The starting design was an antibody Fv set against a polyketide cyclase / dehydrase and lipid transport protein from an unclassified Amycolatopsis.

Target: MLAEAAGVVPRPPDEVFERLRGWLTAGGHPMRMDVDADRGFVAVQGGWWYRGEYRVTADPAGSRVEHRVVNAAEWGRWGVPLANRFFLGYREKVAAGFAGLLRELGGPE

Starting design: VH: EVQLVESGGGLVQPGGSLRLSCSASGFDVDVYAMHWVRQVPGKGLVWISFTWELFDTTAYADSVRGRFIISRDNAKNTLYLEMNNLRGEDTAVYYCARAGIDRVDWGQGTLVTVSS VL: DIQLTQSPDSLAVSLGERATINCKSSQSLLSSDDKRNSFNWYQQRPGQPPRLLIHWVSKRASGVPDRFSGSGFGTDFTLTITSLQAEDVAIYYCQQGGKNSTTFGQGTKLEIK

Modelled complex:
């Protein structure tokens, strides 16, 4: 696990999950997507190493959204810098991007 | 308000190079998937490339791989497409597009003409 | 490579009536839920950039009227426009996005009869 973030969105879990799915699918992105809707889970996987996982669960204030970034490289796994897991700039970028996502997920219809 | 403005199109000779810009406002280019799509006037849409910095992912259509380079400048909130070794078949209107939640926002396009 | 073939290439439909546009994929876009390609529809009105109408086969994009609907399974997908209006004159494109690439259909021109 290279990075993680979590936050709360003031919307019901089903709605948040569908909005997240919309964000991940709207442009026809050439990325692998793994979905387990019953568990509120979706993951996107890039061409080399990137796997981003999201989980949406109930929270008293709406929904809890959890995000993990994982190294999924099949080849050249050691070429993904181990520094990514300890590089503060990358973790800050992930946190900032996730904060932006939470604002979008909680925003108007 | 989300706005995308493409620029840098023009007339170029075969084998030449050109860099397109897409100036973005109302959102950060590093958070959203950003695409280049082209369209020959009177013809259909052809995907060129995308980058999604949040997910550290970039991909290219086979027809442009090795010739085109997608990049961004986060400080200027601008997406670029560097086009090298241009061919007549690259003549088209080039759009940049942002994929958001349940929507895709497009610019108005910039025309690239590759001709002797 | 996955090819998308739309039919018809063009059609003319009277105001208030139903228009149906089909898109056929050269390969199945359905596998397990965790490995399927996205499938979208776009509208491009004359002189304008494209607009997303439908994504994930049947989910309407933001601001798209209820008269637009999408359906499909495996290799066969359909965009349906009920109660056709003058503003619906456009070219419609299907798109698939998978692990390696994204492609568009060739387009279907819709006109008022």
């Amino acid at each position: 696990m290279l990075a993680e973030a979590a936050g709360v969105v003031p919307r019901p879990p089903d709605e948040v999950f569908e909005r997240l799915r919309g964000w991940l699918t709207a442009g026809g992105h050439p990325m692998r997507m793994d979905v387990d809707a019953d568990r509120g889970f979706v993951a996107v996987q890039g061409g080399w190493w990137y796997r981003g996982e999201y989980r949406v669960t109930a929270d008293p204030a709406g929904s809890r959204v959890e995000h993990r970034v994982v190294n999924a490289a099949e080849w050249g796994r050691w070429g993904v810098p181990l520094a990514n897991r300890f590089f503060l700039g990358y973790r800050e970028k992930v946190a900032a991007g996730f904060a932006g996502l939470l604002r979008e997920l909680g925003g108007p219809e | 308000e989300v706005q995308l403005v493409e620029s840098g199109g023009g007339l170029v000779q075969p084998g030449g190079s050109l860099r397109l810009s897409c100036s973005a406002s109302g959102f950060d280019v590093d958070v959203y998937a950003m695409h280049w799509v082209r369209q020959v006037p009177g013809k259909g849409l052809v995907w060129i490339s995308f980058t999604w910095e949040l997910f550290d992912t970039t991909a290219y259509a086979d027809s442009v791989r090795g010739r085109f380079i997608i990049s961004r400048d986060n400080a200027k909130n601008t997406l670029y497409l560097e086009m090298n070794n241009l061919r007549g078949e690259d003549t088209a209107v080039y759009y940049c597009a942002r994929a958001g939640i349940d929507r895709v926002d497009w610019g108005q396009g910039t025309l690239v003409t590759v001709s002797s | 490579d996955i090819q998308l073939t739309q039919s018809p290439d063009s059609l003319a439909v009277s105001l208030g009536e139903r228009a149906t546009i089909n898109c056929k994929s050269s390969q199945s876009l359905l596998s397990s839920d965790d490995k399927r390609n996205s499938f979208n529809w776009y509208q491009q009105r004359p002189g304008q950039p494209p607009r997303l109408l439908i994504h994930w086969v049947s989910k309407r994009a933001s601001g798209v009227p209820d008269r637009f609907s999408g359906s499909g399974f495996g290799t066969d997908f359909t965009l349906t426009i009920t109660s056709l209006q003058a503003e619906d004159v456009a070219i419609y494109y299907c798109q698939q996005g998978g692990k390696n690439s994204t492609t568009f259909g060739q387009g279907t021109k819709l006109e008022i009869k």

I'll mark heavy-chain residues H: and light-chain residues L:, numbered sequentially along each chain; target residues have no prefix. Every structure, and every gain, loss or tie, was computed rather than measured.

The heavy chain sat against two target helices, with H:Y32, H:W52, H:L54, H:F55 and H:I101 gathered around W23. The target loop from A26 to M31 lay between the chains, touching both.

## Variant 1: H:Y32->K

H:Y32->K, in CDR-H1, ranked lower than the starting design. The tyrosine had packed against W23 and E104 and hydrogen-bonded to E104. Lysine formed a salt bridge with E104 but gave up the packing, which suggests that charge pairing could not replace the ring.

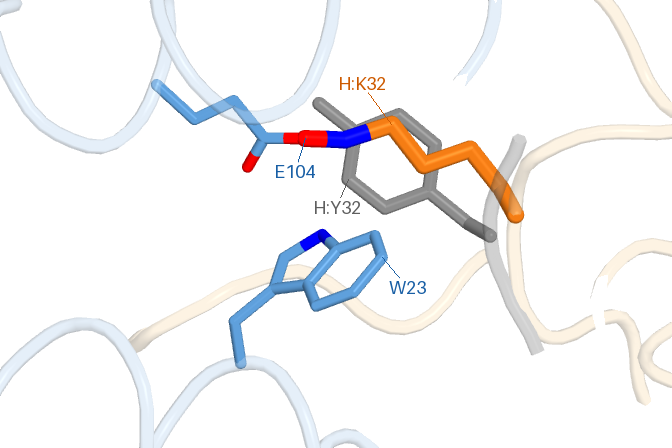
H:Y32->K beside W23 and E104, with the old side chain gray, the new one orange and target residues blue. Throughout, dashed lines are the polar contacts of just the one model drawn; only those that persist from model to model count as bonds in the text.

## Variant 2: L:R36->T

With L:R36->T, in CDR-L1, the score held about level. Arginine had sat near the target's R21, positive against positive, and threonine made no lasting contact. Any repulsion there apparently cost little.

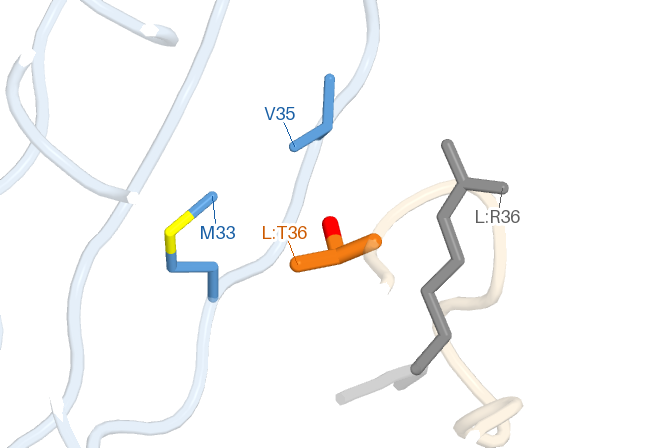
L:R36->T with M33 and V35, the old binder overlaid on the new pose.

## Variant 3: L:W56->Y

L:W56->Y, in CDR-L2, ranked about the same. Tyrosine kept the tryptophan's packing on T25, added a hydrogen bond to it and reached G22, while H:W52 lost touch with H29. Either aromatic seemed to suit this helix surface.

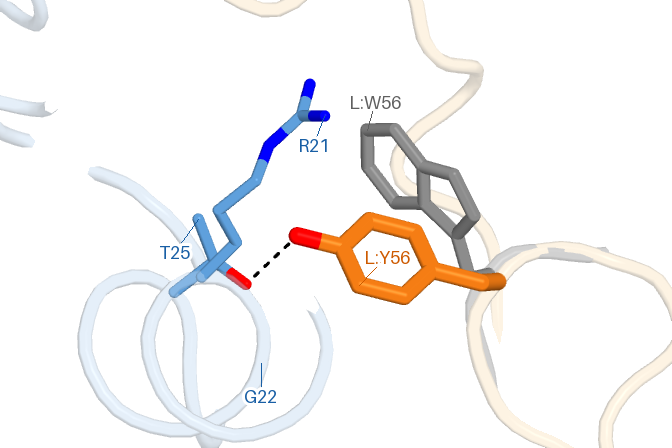
L:W56->Y with R21, G22 and T25, the old binder overlaid on the new pose.

## Variant 4: H:Y32->E

H:Y32->E was far inferior by the score. No reliable pose emerged, so we can only infer the cause: glutamate removed the ring from W23 and would have put a negative charge beside E104.

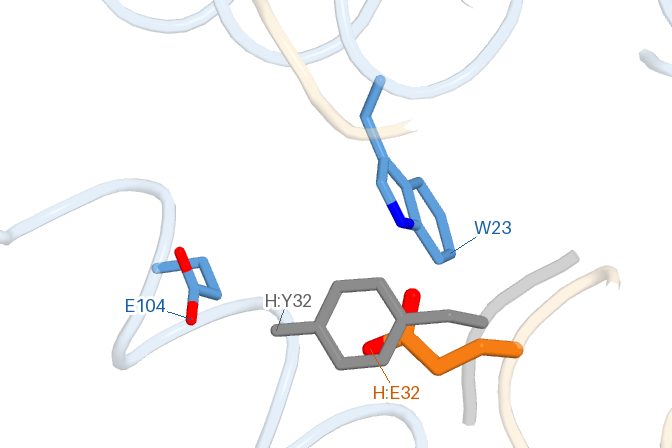
H:Y32->E near W23 and E104, placed on the earlier design's pose.

## Variant 5: L:S38->P

The modelled interaction was essentially unchanged by L:S38->P, in CDR-L1. Serine had only grazed T25 and G28, and proline made no consistent contact, so there was probably little to lose.

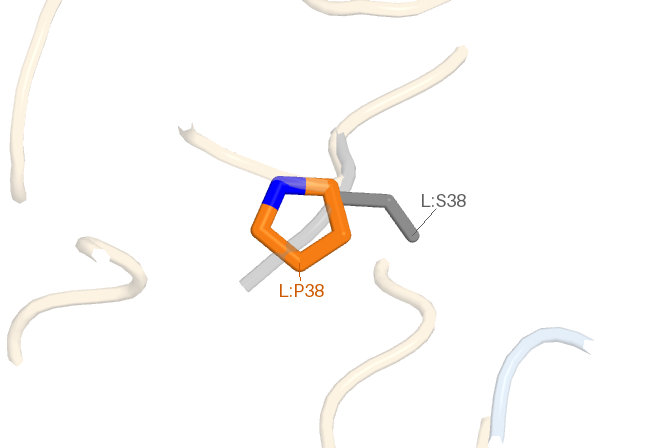
L:S38->P, the old binder overlaid on the new pose, with no target residue near enough to draw.

## Variant 6: H:H35->T

H:H35->T, in CDR-H1, left the ranking about where it was. Histidine had packed against H29 and hydrogen-bonded to it, and the shorter threonine did neither. That pairing appeared dispensable in this pose.

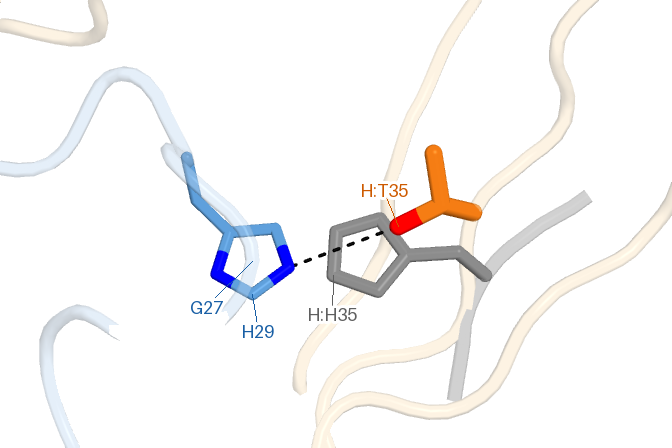
H:H35->T with G27 and H29.

## Variant 7: H:F55->E

After H:F55->E, in CDR-H2, the modelled interaction got much weaker. Phenylalanine had nestled among W23, L24, M31, V44, Y50 and Y54, whereas the variant could not be placed with confidence. A carboxylate would likely be costly to bury in such a hydrophobic pocket.

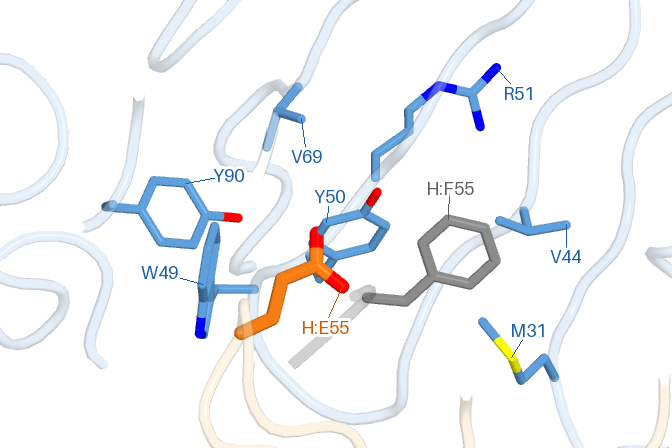
H:F55->E with target residues including M31, V44, W49 and Y50, placed on the earlier design's pose.

## Variant 8: L:N40->S

L:N40->S, in CDR-L1, roughly tied with the working design, which was still the original. Asparagine's hydrogen bond to the A26 backbone disappeared, and serine offered no replacement. That bond seemed to contribute little.

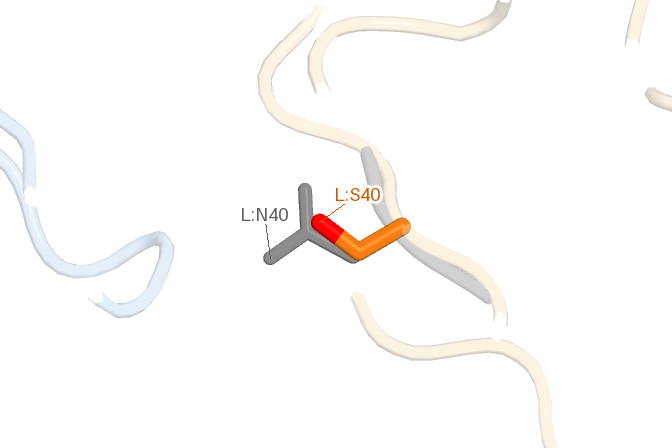
L:N40->S, the old binder overlaid on the new pose, with no target residue within drawing range.

## Variant 9: H:Y32->R, H:I101->M, L:T102->I

Together, H:Y32->R, H:I101->M in CDR-H3 and L:T102->I in CDR-L3 ranked lower. Arginine retained packing on W23 and formed a salt bridge with E104. Methionine kept isoleucine's contacts with R19, W23 and E104 but lost L105. In the light chain, isoleucine could not make threonine's hydrogen bond to the G28 backbone. Any of these substitutions might have been responsible.

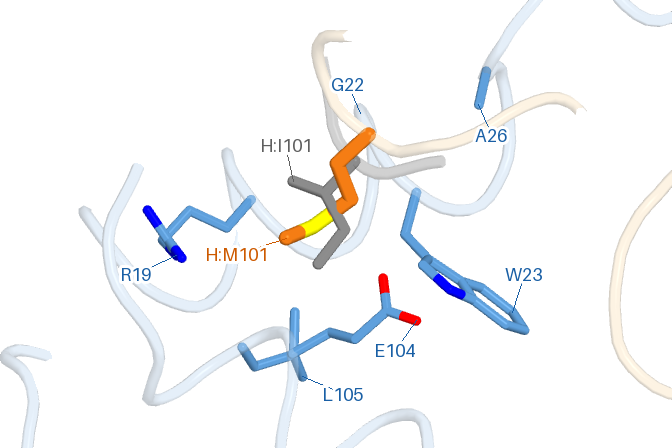
H:I101->M with target residues including R19, W23, E104 and L105.

## Variant 10: H:L54->G

The CDR-H2 substitution H:L54->G ranked far lower. Leucine had packed against W23 and G97, and with glycine there was no trustworthy pose. Removing the side chain may have left a gap and loosened the loop carrying H:F55.

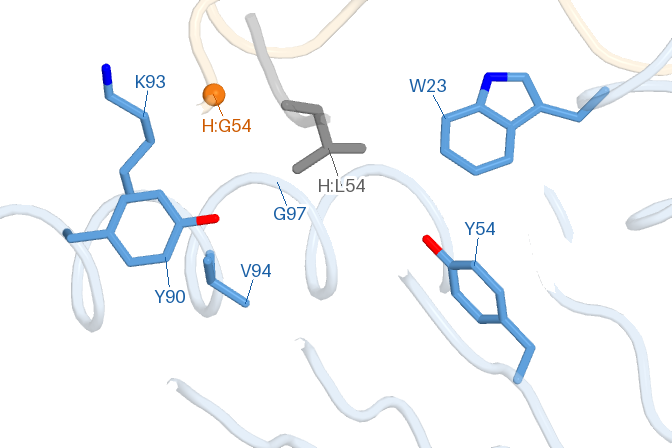
H:L54->G with target residues including W23, K93, V94 and G97, placed on the earlier design's pose.

## Variant 11: H:V31->I, H:L54->V, L:S31->Q

The combination of H:V31->I, H:L54->V and L:S31->Q was superior by the score and became the working design. In CDR-H1, H:I31 only brushed W23, much as valine had. H:V54 traded leucine's packing for a hydrogen bond from its backbone to Y50. In CDR-L1, L:Q31 just reached M33, where serine had made no regular contact, and nearby L:D34 gained a salt bridge with R21. That bridge had also appeared in lower-ranked variant 9, and no single substitution could take the credit.

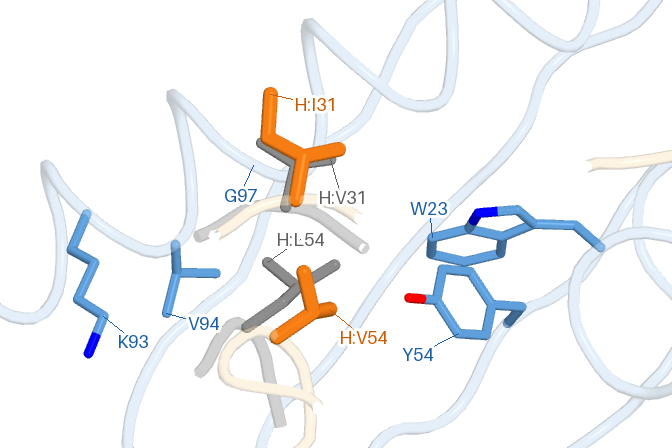
H:L54->V and H:V31->I with W23, Y54, K93, V94 and G97.

## Variant 12: L:Q31->L

On that new background, L:Q31->L made the modelled interaction stronger, and it too was carried forward. Glutamine had skimmed M33, whereas leucine packed against H29, plausibly giving that ring a nonpolar surface to rest on. H:A33 and H:W52 also gained packing on A26, and H:H35 bonded to its backbone, so a reseating of the target loop may have helped. The gain came despite losing the bond from H:V54 to Y50 and the packing of H:F55 on Y54.

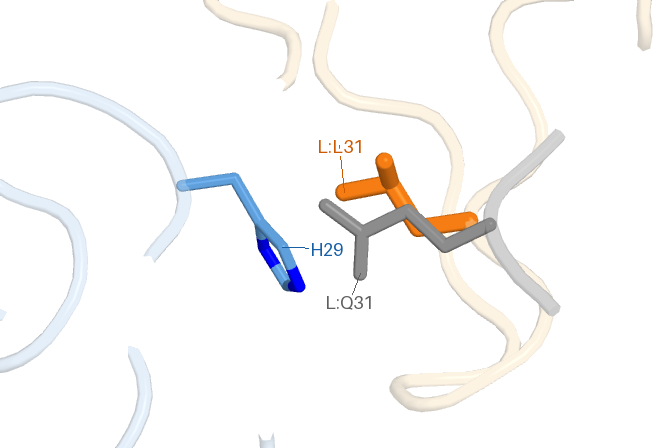
L:Q31->L with H29, the old binder overlaid on the new pose.

## Variant 13: H:Y32->H, H:W52->H, L:N100->Y

H:Y32->H, H:W52->H and L:N100->Y together fell far below the working design in rank. H:H32 still packed on E104 but lacked the hydrogen bond. In CDR-H2, tryptophan had spanned W23, L24, A26 and G27, while the smaller histidine hardly reached W23. Neither residue at position L:100, in CDR-L3, held a contact. The lost tryptophan surface was a likely cause, though it was not tested alone.

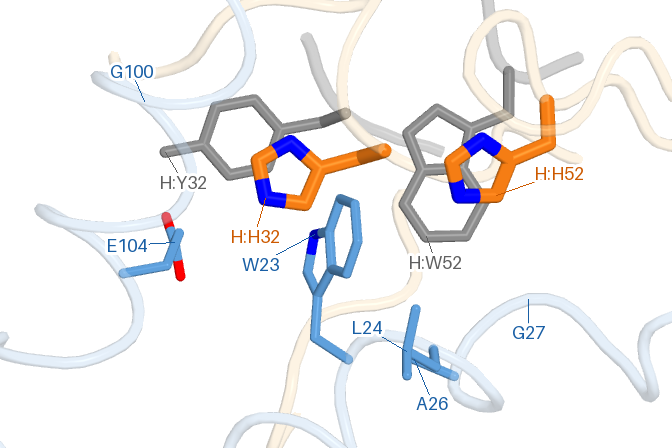
H:W52->H and H:Y32->H with target residues including W23, L24, A26, G27 and E104.

## Variant 14: H:A33->F, H:V54->I, H:D102->T

With H:A33->F, H:V54->I and H:D102->T, the modelled interaction got weaker. The pose shifted, and CDR-H1 phenylalanine met W23, L24, H29 and M31 where alanine had rested on A26. H:I54 packed on V94, where valine had made only glancing contacts. In CDR-H3, threonine lost aspartate's salt bridge with R19 and its packing on E109. The bulky ring may have displaced the target loop, but the lost charge could equally have mattered.

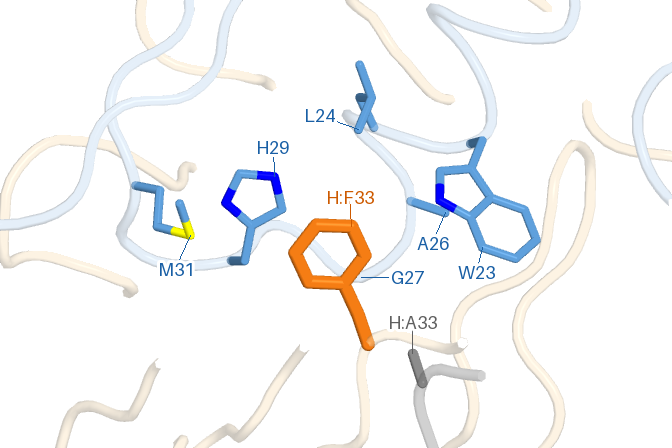
H:A33->F with W23, L24, A26, G27, H29 and M31.

## Variant 15: L:D33->N

L:D33->N, in CDR-L1, was inferior by the score. Aspartate had packed on H29 and M33 and hydrogen-bonded to H29 and the M33 backbone. Asparagine merely grazed M33, D34 and V35, and H:A33 and H:H35 lost their hold on A26. Since the side chains are similar in size, the carboxylate itself probably helped position the loop.

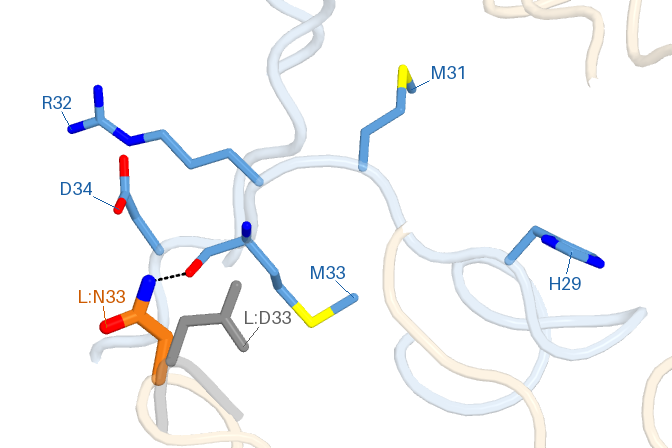
L:D33->N with H29, M31, R32, M33 and D34.

## What the target asks for

The best design overall was variant 12, carrying H:V31->I, H:L54->V and L:S31->L. It ranked far higher than the start, with moderate confidence in its predicted interface.

Final design: VH: EVQLVESGGGLVQPGGSLRLSCSASGFDVDIYAMHWVRQVPGKGLVWISFTWEVFDTTAYADSVRGRFIISRDNAKNTLYLEMNNLRGEDTAVYYCARAGIDRVDWGQGTLVTVSS VL: DIQLTQSPDSLAVSLGERATINCKSSQSLLLSDDKRNSFNWYQQRPGQPPRLLIHWVSKRASGVPDRFSGSGFGTDFTLTITSLQAEDVAIYYCQQGGKNSTTFGQGTKLEIK

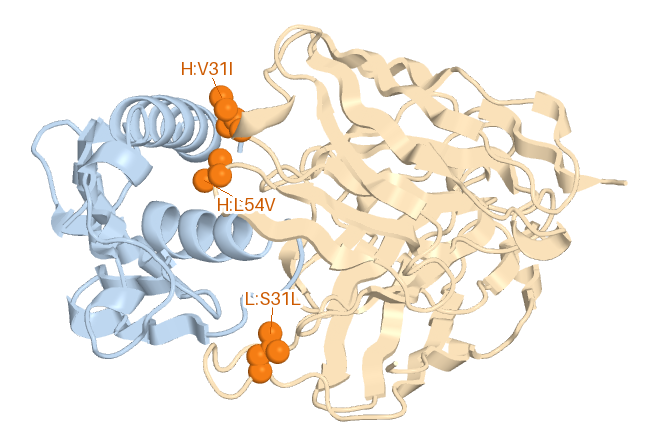
The final complex, with the target pale blue, the binder pale orange and side chains changed from the start as orange spheres.

So what did the predictions favor? On the heavy chain, they favored an aromatic H:F55 in the pocket of W23, L24, V44 and Y50, and tyrosine at H:32 against E104. Position H:54 needed a side chain, with leucine or valine serving. Less directly, the combined variants supported a broad ring at H:52, a small residue at H:33, isoleucine at H:101 and an acid at H:102 facing R19.

On the light chain, they favored hydrophobic L:L31 against H29 and acidic L:D33 bonding to H29 and the M33 backbone. Positions L:36, L:38, L:40, L:56 and H:35 tolerated the substitutions tried, though only in the starting design. The things to avoid were a charge in place of H:Y32, an acid in the H:F55 pocket, glycine at H:54 and a neutral amide at L:33.